Nanobody against an antibiotic biosynthesis monooxygenase: worked steps

Target, antibiotic biosynthesis monooxygenase from Rhodobacterales: MPNVHLNGLISCKTEAEAAVLREHLPAHLSLTLAEPGCVAFSVTPEGPRGWRVAETFVDEAAFAAHQRRAAASDWGRVTAGFVRDYLITRDD
Starting nanobody, the first reference (each chain is numbered sequentially as shown): EVQLVESGGGLVRAGGSLRLSCAASLRTSRFGINAMGWFRQDPGKEREFVAAIGLYYGRTSYPDSVKGRFTISKDNARNAVYLQMNNLKPEDTAVYYCAVGLSTSRTEEDYAYWGQGTQVTVSS

Predicted structure:
């Protein structure tokens, strides 16, 4: 089962969006790192209202479970409209 | 929560063109909806990636089999994507499916919502 990686940017259109992201990020980070099959997860500032997202999960099932939890979470609700540009890759 | 409706399929002679449309109905959260793509499938075969476009920056991806012949585009105001298919060949015959997901992935598992499909038939 190959590891699944996601890398990309979340961009906030306004300071209001950035404030929401900063408020909810610590809990999202904590919960994601506690998920079964999460190998690595980071969301770090990149530019004035951008965040670099880097994720690694052990397999497709763990990655899918993360997406379901994130979508149903407060993070998913409050950041749903934020601009995202992601790339997903898999180990050979 | 997300409904996708394809249109524009049909019968066309080899060398001809078709334009497929996919309209998305977003009734709830847009979380996880960062890209739209097209896949195609012959009966009894696995789905084949055809094209994808990022909904925010417009990054596109195509396999070699369609590159230069097919063009994906988006209309964010209508929550729609289009697939312009030129110089069609009999091997392009398939059911074409629209999908939405996290990225311009070539892997169908990265797409969460799928349309019902539209038939494209290319005759000699």
């Amino acid at each position: 089962m190959p590891n699944v990686h996601l890398n990309g940017l979340i961009s906030c259109k306004t300071e209001a969006e950035a404030a929401v992201l900063r408020e909810h990020l610590p809990a999202h980070l904590s919960l994601t790192l506690a998920e079964p099959g999460c190998v690595a997860f980071s969301v770090t500032p990149e530019g004035p209202r951008g965040w670099r997202v880097a994720e690694t999960f052990v397999d497709e099932a763990a990655f899918a479970a993360h997406q379901r939890r994130a979508a149903a979470s407060d993070w998913g609700r409050v950041t749903a409209g934020f601009v995202r540009d992601y790339l997903i890759t898999r180990d050979d | 929560e997300v409904q996708l409706v394809e249109s524009g399929g049909g019968l066309v002679r080899a060398g001809g063109s078709l334009r497929l449309s996919c309209a998305a109905s977003l009734r709830t959260s847009r979380f996880g909806i960062n890209a739209m793509g097209w896949f195609r499938q012959d009966p009894g075969k696995e789905r084949e990636f055809v094209a994808a476009i990022g909904l925010y920056y417009g990054r596109t991806s195509y396999p070699d089999s369609v590159k230069g012949r097919f063009t994906i585009s988006k209309d964010n105001a209508r929550n729609a994507v289009y697939l312009q298919m030129n110089n069609l060949k009999p091997e392009d015959t398939a059911v074409y499916y629209c999908a939405v997901g996290l990225s311009t992935s070539r892997t169908e598992e990265d797409y969460a919502y799928w349309g019902q499909g539209t038939q494209v038939t290319v005759s000699s």

Every structure and binding effect described here is a computed estimate and would need experiments to confirm it.

1. How would Leu102→Tyr + Thr107→Lys, both in CDR3, change the binder's engagement with the target?
Result: It is predicted to weaken engagement, so the reference stays. In the reference, binder Leu102 packs against target Phe63, Gln67 and Ile88, while Thr107 lies against target Arg90. The variant has no reliable modelled placement. Lysine brings a positive charge towards Arg90, which may repel it, but the paired test cannot assign blame to either mutation.

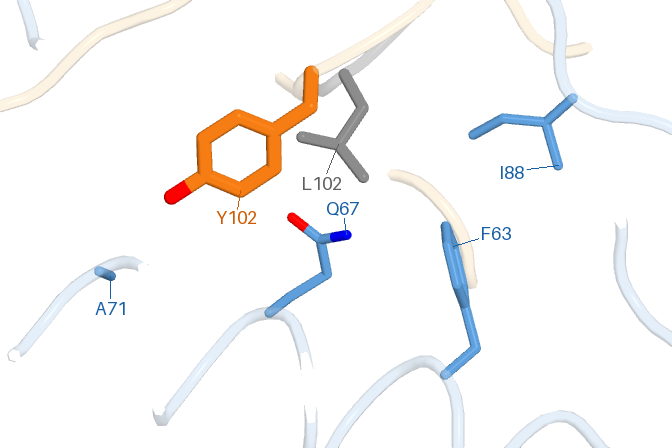
Leu102→Tyr laid onto the earlier design's pose, with the old side chain gray, the new one orange and target Phe63, Gln67, Ala71 and Ile88 blue. Throughout, dashed lines are the polar contacts of just the one model drawn; a bond that most other predictions lack is treated as absent in the text.

2. Which better describes the Tyr56→Trp + Asp110→Glu variant: a stronger binder than the reference, or a weaker one?
Result: A much weaker one, by prediction; the reference is kept. Tyr56, in CDR2, packs on target Val83. Asp110, in CDR3, forms a salt bridge with target Arg90 and touches Ile88, despite sitting near the like-charged Glu60. No dependable pose emerges for the variant. Glutamate keeps the negative charge but is longer, and tryptophan is bulkier than tyrosine, so altered size may be the problem at either site.

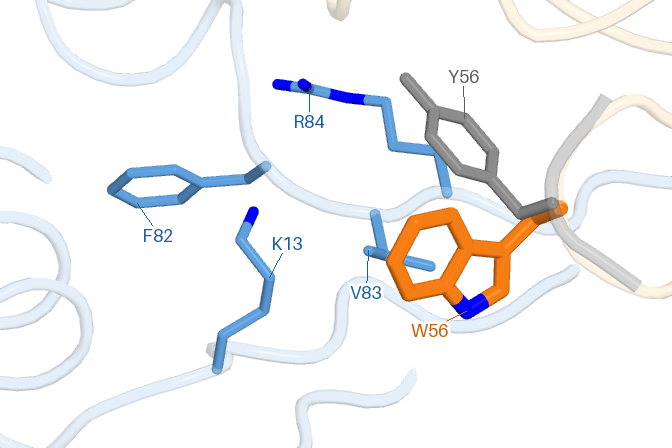
Tyr56→Trp laid onto the earlier design's pose, near target Lys13, Phe82, Val83 and Arg84.

3. Where does the Tyr57→Trp + Leu102→Arg variant land relative to the reference?
Result: Far below it, according to the prediction, and the reference does not change. Tyr57 in CDR2 packs on target Val83 and Asp85; Leu102 in CDR3 covers Phe63, Gln67 and Ile88. The model cannot settle the variant's contacts. Arginine puts a charge where a nonpolar side chain had met Phe63 and Ile88, a plausible cost, though the tryptophan may contribute as well.

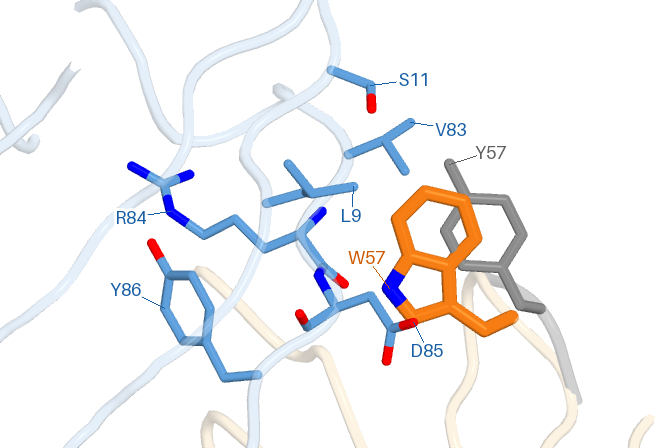
Tyr57→Trp laid onto the earlier design's pose, with target Leu9, Ser11, Val83, Arg84, Asp85 and Tyr86 drawn.

4. Statement: Tyr56→Phe + Arg59→Tyr, both in CDR2, would impair recognition of the target. True?
Result: True; recognition is predicted to be impaired, and the reference carries on. Tyr56 packs on target Val83, and Arg59 only grazes Asp85. The variant's placement is too uncertain to compare in detail. Replacing Arg59 removes a positive charge near the acidic Asp85, which may hurt, but the two mutations are not separated here.

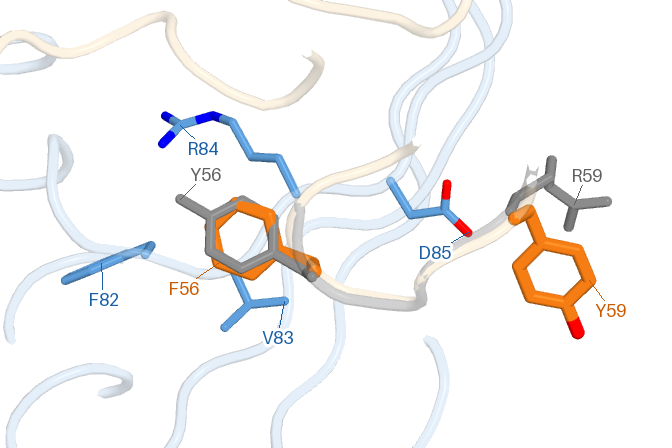
Tyr56→Phe + Arg59→Tyr laid onto the earlier design's pose, near target Phe82, Val83, Arg84 and Asp85.

5. Could Tyr56→Phe alone boost the binder's hold on the target?
Result: No, it is predicted to reduce binding by a wide margin, and the reference stands. This mutation removes only the hydroxyl of Tyr56 and leaves the aromatic ring that could still pack on target Val83. The listed contact therefore does not explain the size of the loss. The hydroxyl appears to matter, but without a trustworthy pose for the variant its role stays open.

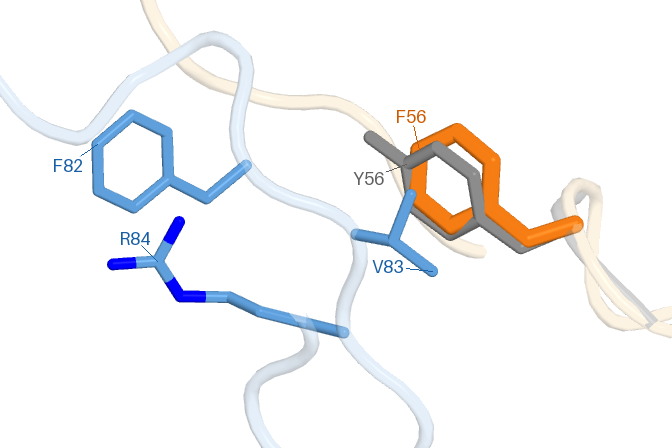
Tyr56→Phe laid onto the earlier design's pose, with target Phe82, Val83 and Arg84.

6. Is the Asn34→Asp + Tyr56→Ser variant worse at binding than the reference?
Result: Yes, much worse by prediction, so the reference is retained. Asn34, in CDR1, packs on target Arg84, and Tyr56 packs on Val83. The variant yields no pose worth reading closely. Serine lacks the aromatic ring that covers Val83, a likely loss. Aspartate might have been expected to suit the positive Arg84, yet any such benefit does not rescue the pair.

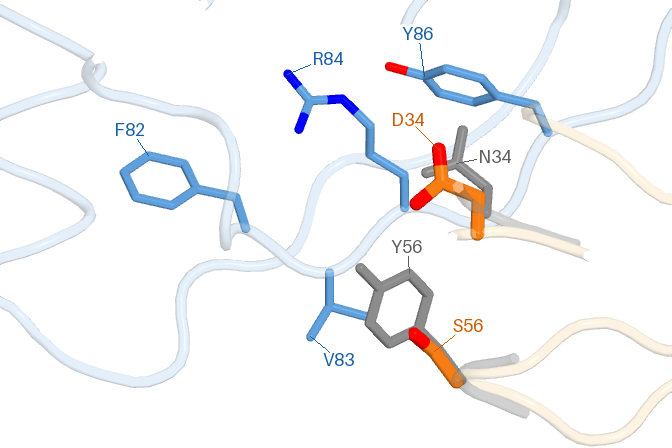
Asn34→Asp + Tyr56→Ser laid onto the earlier design's pose, near target Phe82, Val83, Arg84 and Tyr86.

7. How would Arg30→Trp + Phe31→Ile, both in CDR1, change engagement with the target?
Result: It is predicted to weaken engagement severely; the reference remains. Phe31 packs across a broad patch of the target: Ala70, Ala71, Trp75, Gly76, Ala80 and Arg84. Arg30 makes only marginal contact with Ala80. The variant's binding mode is unresolved. Isoleucine is smaller and lacks an aromatic ring, so it may cover this patch poorly, though the tryptophan could share the blame.

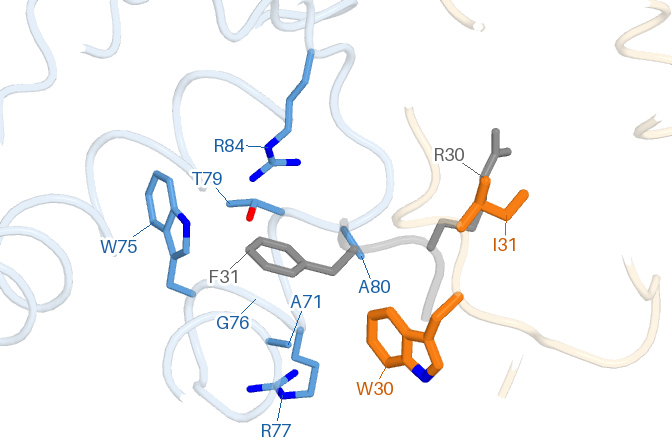
Arg30→Trp + Phe31→Ile laid onto the earlier design's pose, with target Ala71, Trp75, Gly76, Arg77, Thr79, Ala80 and Arg84.

8. Which better describes the Ser29→Phe variant: a stronger binder than the reference, or a weaker one?
Result: A far weaker one, the prediction says, and the reference is unchanged. Ser29 in CDR1 sits at the edge of the interface, just reaching target Gly76 and Ala80. The model offers no firm position for the phenylalanine. A large ring may be too bulky beside these small residues.

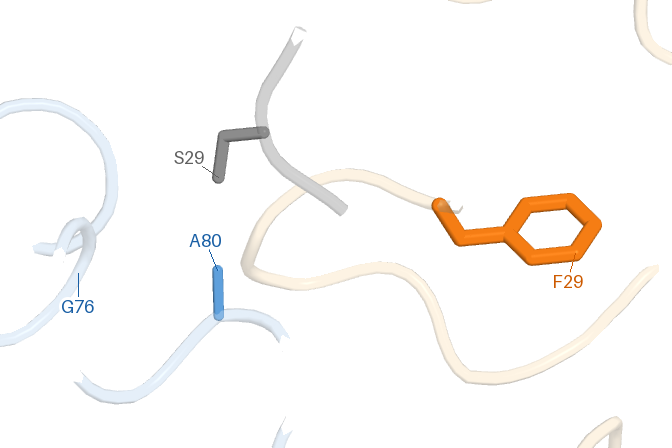
Ser29→Phe laid onto the earlier design's pose, near target Gly76 and Ala80.

9. Where does the Arg30→Met variant land relative to the reference?
Result: Far below it, by prediction; the reference holds. Arg30 has only slight contact with target Ala80, and the variant's pose is not reliable. Methionine removes a positive charge, but so light a contact does not explain so large a drop.

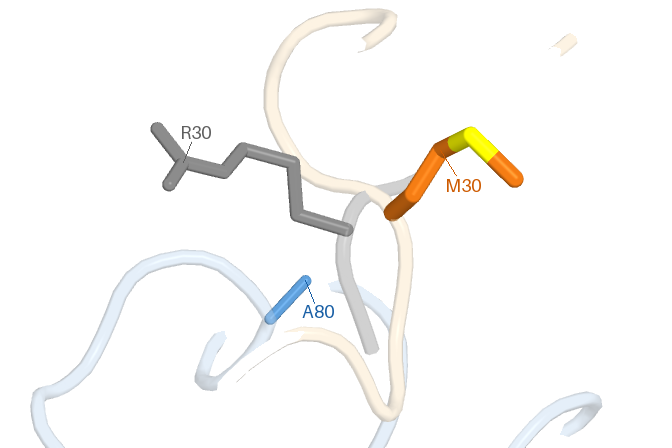
Arg30→Met in close-up, with target Ala80.

10. Statement: Leu102→Tyr + Thr104→Ile, both in CDR3, would impair recognition of the target. True?
Result: Not true; recognition is predicted to improve, and this variant becomes the new reference. Leu102 had packed on target Phe63, Gln67 and Ile88; Tyr102 instead packs on Arg84 and Tyr86 and hydrogen-bonds to Arg84. Thr104 had no steady contact, whereas Ile104 packs on Leu87 and its backbone hydrogen-bonds with the backbone of Tyr86 and Ile88. The pose shifts: Arg59 now hydrogen-bonds to the backbone of Asp85 and Thr107 to Arg90, while Phe31 loses its packing on Ala70, Gly76 and Arg84. The new CDR3 contacts may outweigh those losses, but the credit belongs to the pair.

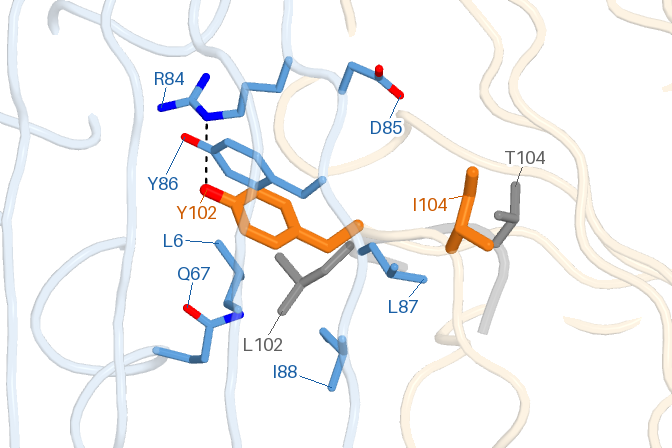
Leu102→Tyr + Thr104→Ile, with target Leu6, Gln67, Arg84, Asp85, Tyr86, Leu87 and Ile88.

11. Could Arg59→Ser + Asp110→Glu boost the binder's hold on the target?
Result: No, it is predicted to reduce binding greatly, so the step 10 design stays as the reference. There, Arg59 forms a salt bridge with target Asp85 and hydrogen-bonds to its backbone, while Asp110 pairs with Arg90. The variant has no settled pose. Serine cannot supply the positive charge that Asp85 meets, a probable cost, although the longer glutamate may add its own.

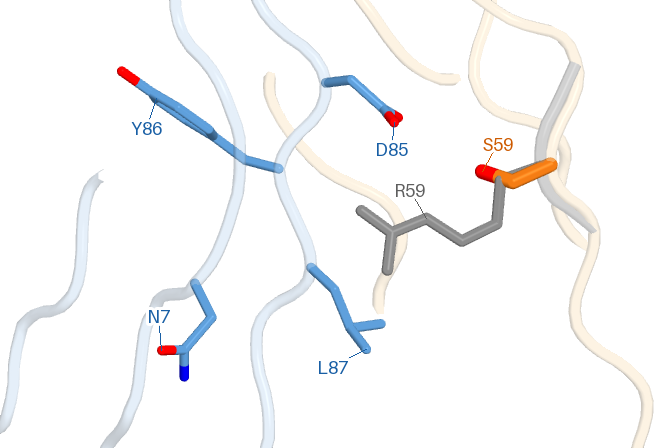
Arg59→Ser laid onto the earlier design's pose, near target Asn7, Asp85, Tyr86 and Leu87.

12. Is the Glu108→Ala variant worse at binding than the reference?
Result: No, it is predicted to be better, and it becomes the reference. Residue 108, in CDR3, has no steady contact with the target either before or after the mutation. The gain comes with the loss of a negative charge, but the contacts do not show why that helps.

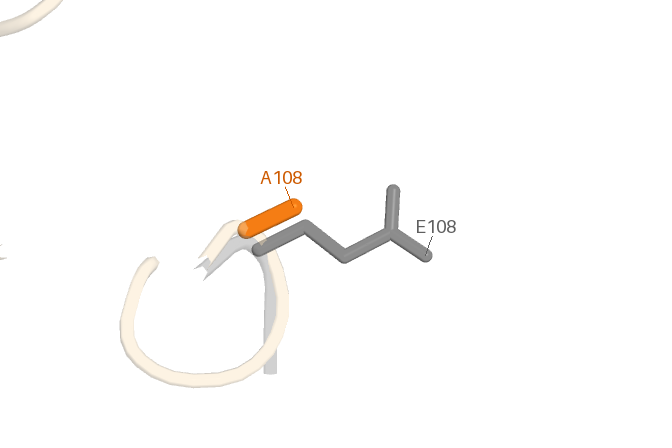
Glu108→Ala in close-up, with no target residue close enough to be drawn.

13. How would Ile104→Gln change the binder's engagement with the target?
Result: It is predicted to weaken engagement strongly, leaving the reference in place. Ile104 packs on target Leu87, and its backbone hydrogen-bonds with Tyr86 and Ile88. No confident arrangement is found for glutamine. Its polar side chain is probably a poorer match for the nonpolar Leu87.

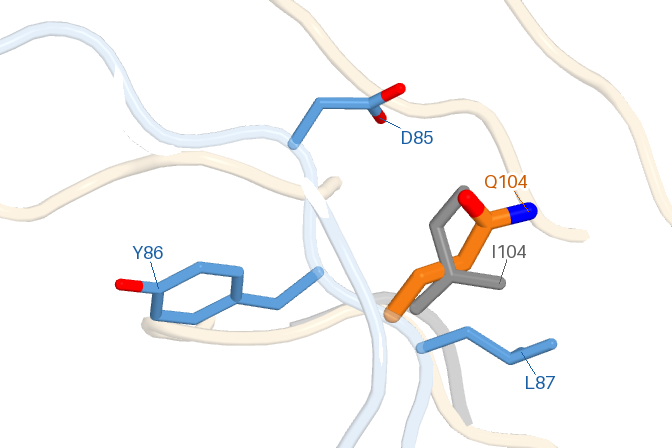
Ile104→Gln laid onto the earlier design's pose, with target Asp85, Tyr86 and Leu87.

14. Which better describes the Ser103→Thr variant: a stronger binder than the reference, or a weaker one?
Result: A much weaker one, as predicted, and the reference is kept. Ser103, in CDR3, packs on target Tyr86, Leu87 and Ile88. The threonine variant cannot be placed with confidence. Threonine keeps the hydroxyl and adds bulk, so space here may be tight.

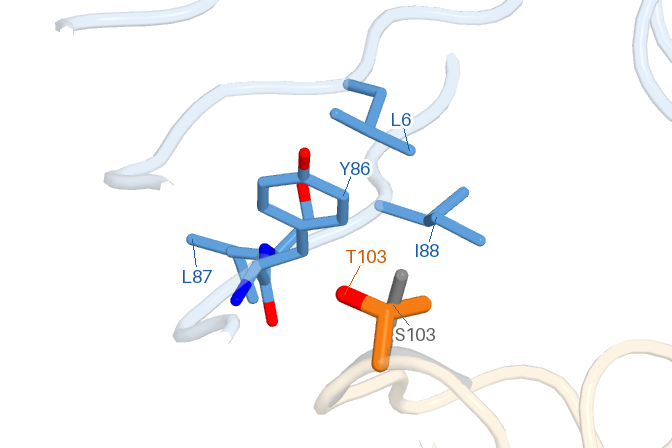
Ser103→Thr laid onto the earlier design's pose, near target Leu6, Tyr86, Leu87 and Ile88.

15. Where does the Ser103→Ala variant land relative to the reference?
Result: Far above it, by prediction, so it becomes the new reference. Ala103 packs on the same target residues as Ser103 did: Tyr86, Leu87 and Ile88. The contact list alone does not account for the gain. A small side chain without a polar hydroxyl may simply suit these largely nonpolar neighbors better.

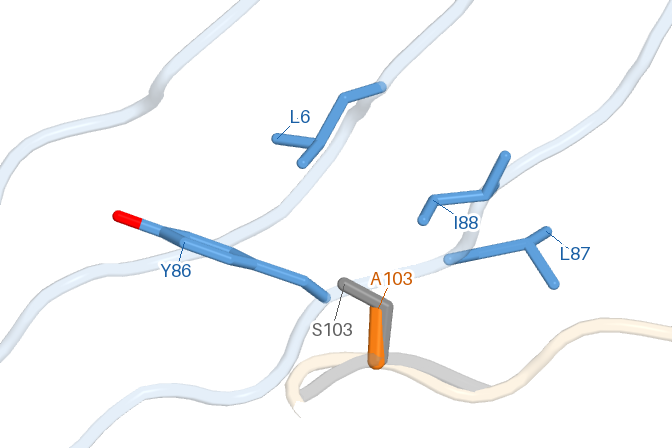
Ser103→Ala in close-up, with target Leu6, Tyr86, Leu87 and Ile88.

16. Statement: Arg59→Pro would impair recognition of the target. True?
Result: True; recognition is predicted to be badly impaired, and the reference stays. Arg59 loses both its salt bridge with target Asp85 and its hydrogen bond to that residue's backbone; Pro59 merely brushes Asp85. The pose shifts, and Phe31 gains packing on Ala71. That extra contact seems not to replace the lost charge pairing.

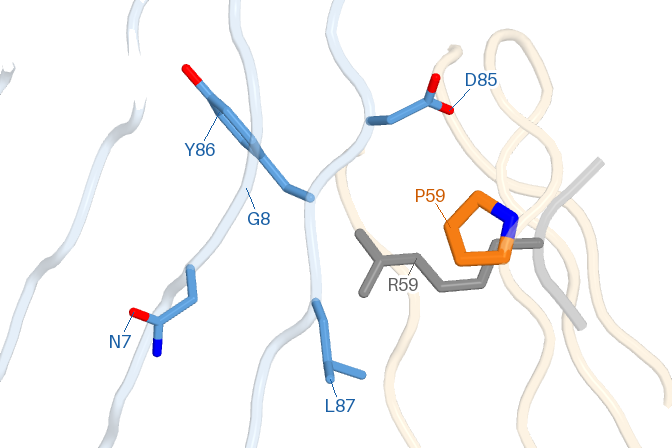
Arg59→Pro in close-up, with target Asn7, Gly8, Asp85, Tyr86 and Leu87.

17. Could Ile104→Tyr boost the binder's hold on the target?
Result: No, it is predicted to reduce binding sharply, and the reference is unchanged. Tyr104 keeps the backbone hydrogen bonds with target Tyr86 and Ile88, and packs on Asp85, Tyr86 and Leu87. Phe31 also gains packing on Ala71 and Gly76. Against this, Arg59 loses its hydrogen bond to the backbone of Asp85. That loss may contribute, but the contacts do not fully explain the drop: more packing does not bring a better prediction here.

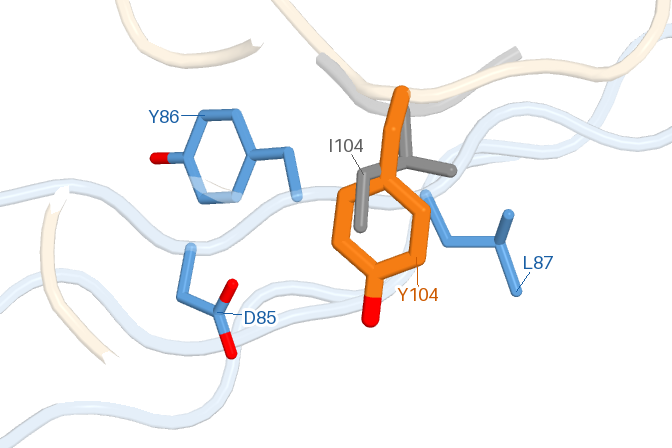
Ile104→Tyr in close-up, with target Asp85, Tyr86 and Leu87.

18. Is the Tyr102→Arg variant worse at binding than the reference?
Result: Yes, it is predicted to be worse, so the reference holds. Tyr102 packs on target Leu6, Gln67, Arg84 and Tyr86 and hydrogen-bonds to Arg84. Arg102 keeps only a hydrogen bond to Gln67. Besides losing the aromatic packing, it places a positive charge near Arg84, which is likely unfavorable.

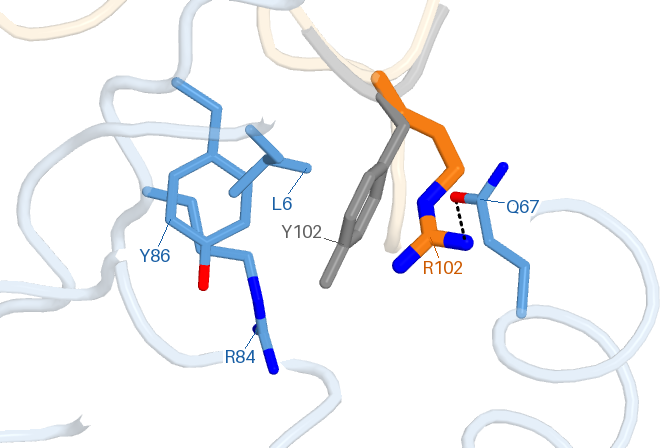
Tyr102→Arg in close-up, with target Leu6, Gln67, Arg84 and Tyr86.

The best design is the one from step 15, predicted to bind far better than the start. It carries Leu102→Tyr + Ser103→Ala + Thr104→Ile + Glu108→Ala.

Final nanobody: EVQLVESGGGLVRAGGSLRLSCAASLRTSRFGINAMGWFRQDPGKEREFVAAIGLYYGRTSYPDSVKGRFTISKDNARNAVYLQMNNLKPEDTAVYYCAVGYAISRTAEDYAYWGQGTQVTVSS

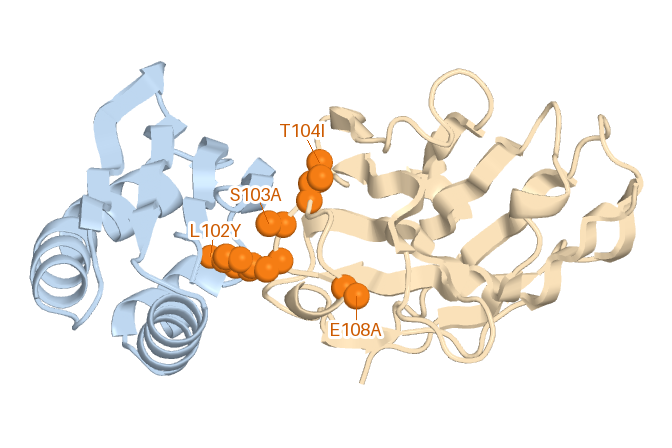
The whole final complex, with the target pale blue, the binder pale orange and the side chains that differ from the start shown as orange spheres.

What this target wants from a binder

The predictions favor a CDR3 that lies along the target strand from Val83 to Arg90. Position 103 should be small and nonpolar: alanine is favored over serine, and threonine fares badly. Position 104 favors isoleucine over glutamine or tyrosine. At 102, tyrosine does well alongside Ile104, and arginine is best avoided. Position 108 favors alanine over glutamate, for reasons the contacts leave open.

In CDR2, keep Arg59 to pair with target Asp85; proline fails alone, and serine and tyrosine fail in pairs. Keep Tyr56 whole, since even losing its hydroxyl is costly in the model. Tyr57 packs on Val83 and Asp85 and, in the final design, hydrogen-bonds to Ser11; its one replacement, tryptophan, was tested only in a pair.

In CDR1, avoid a bulky Ser29→Phe and the loss of Arg30. Phe31 and Asn34 are sensible to keep, but their replacements were never tested alone. The same doubt covers Asp110, whose salt bridge with Arg90 argues for keeping it, and Thr107, which hydrogen-bonds to Arg90.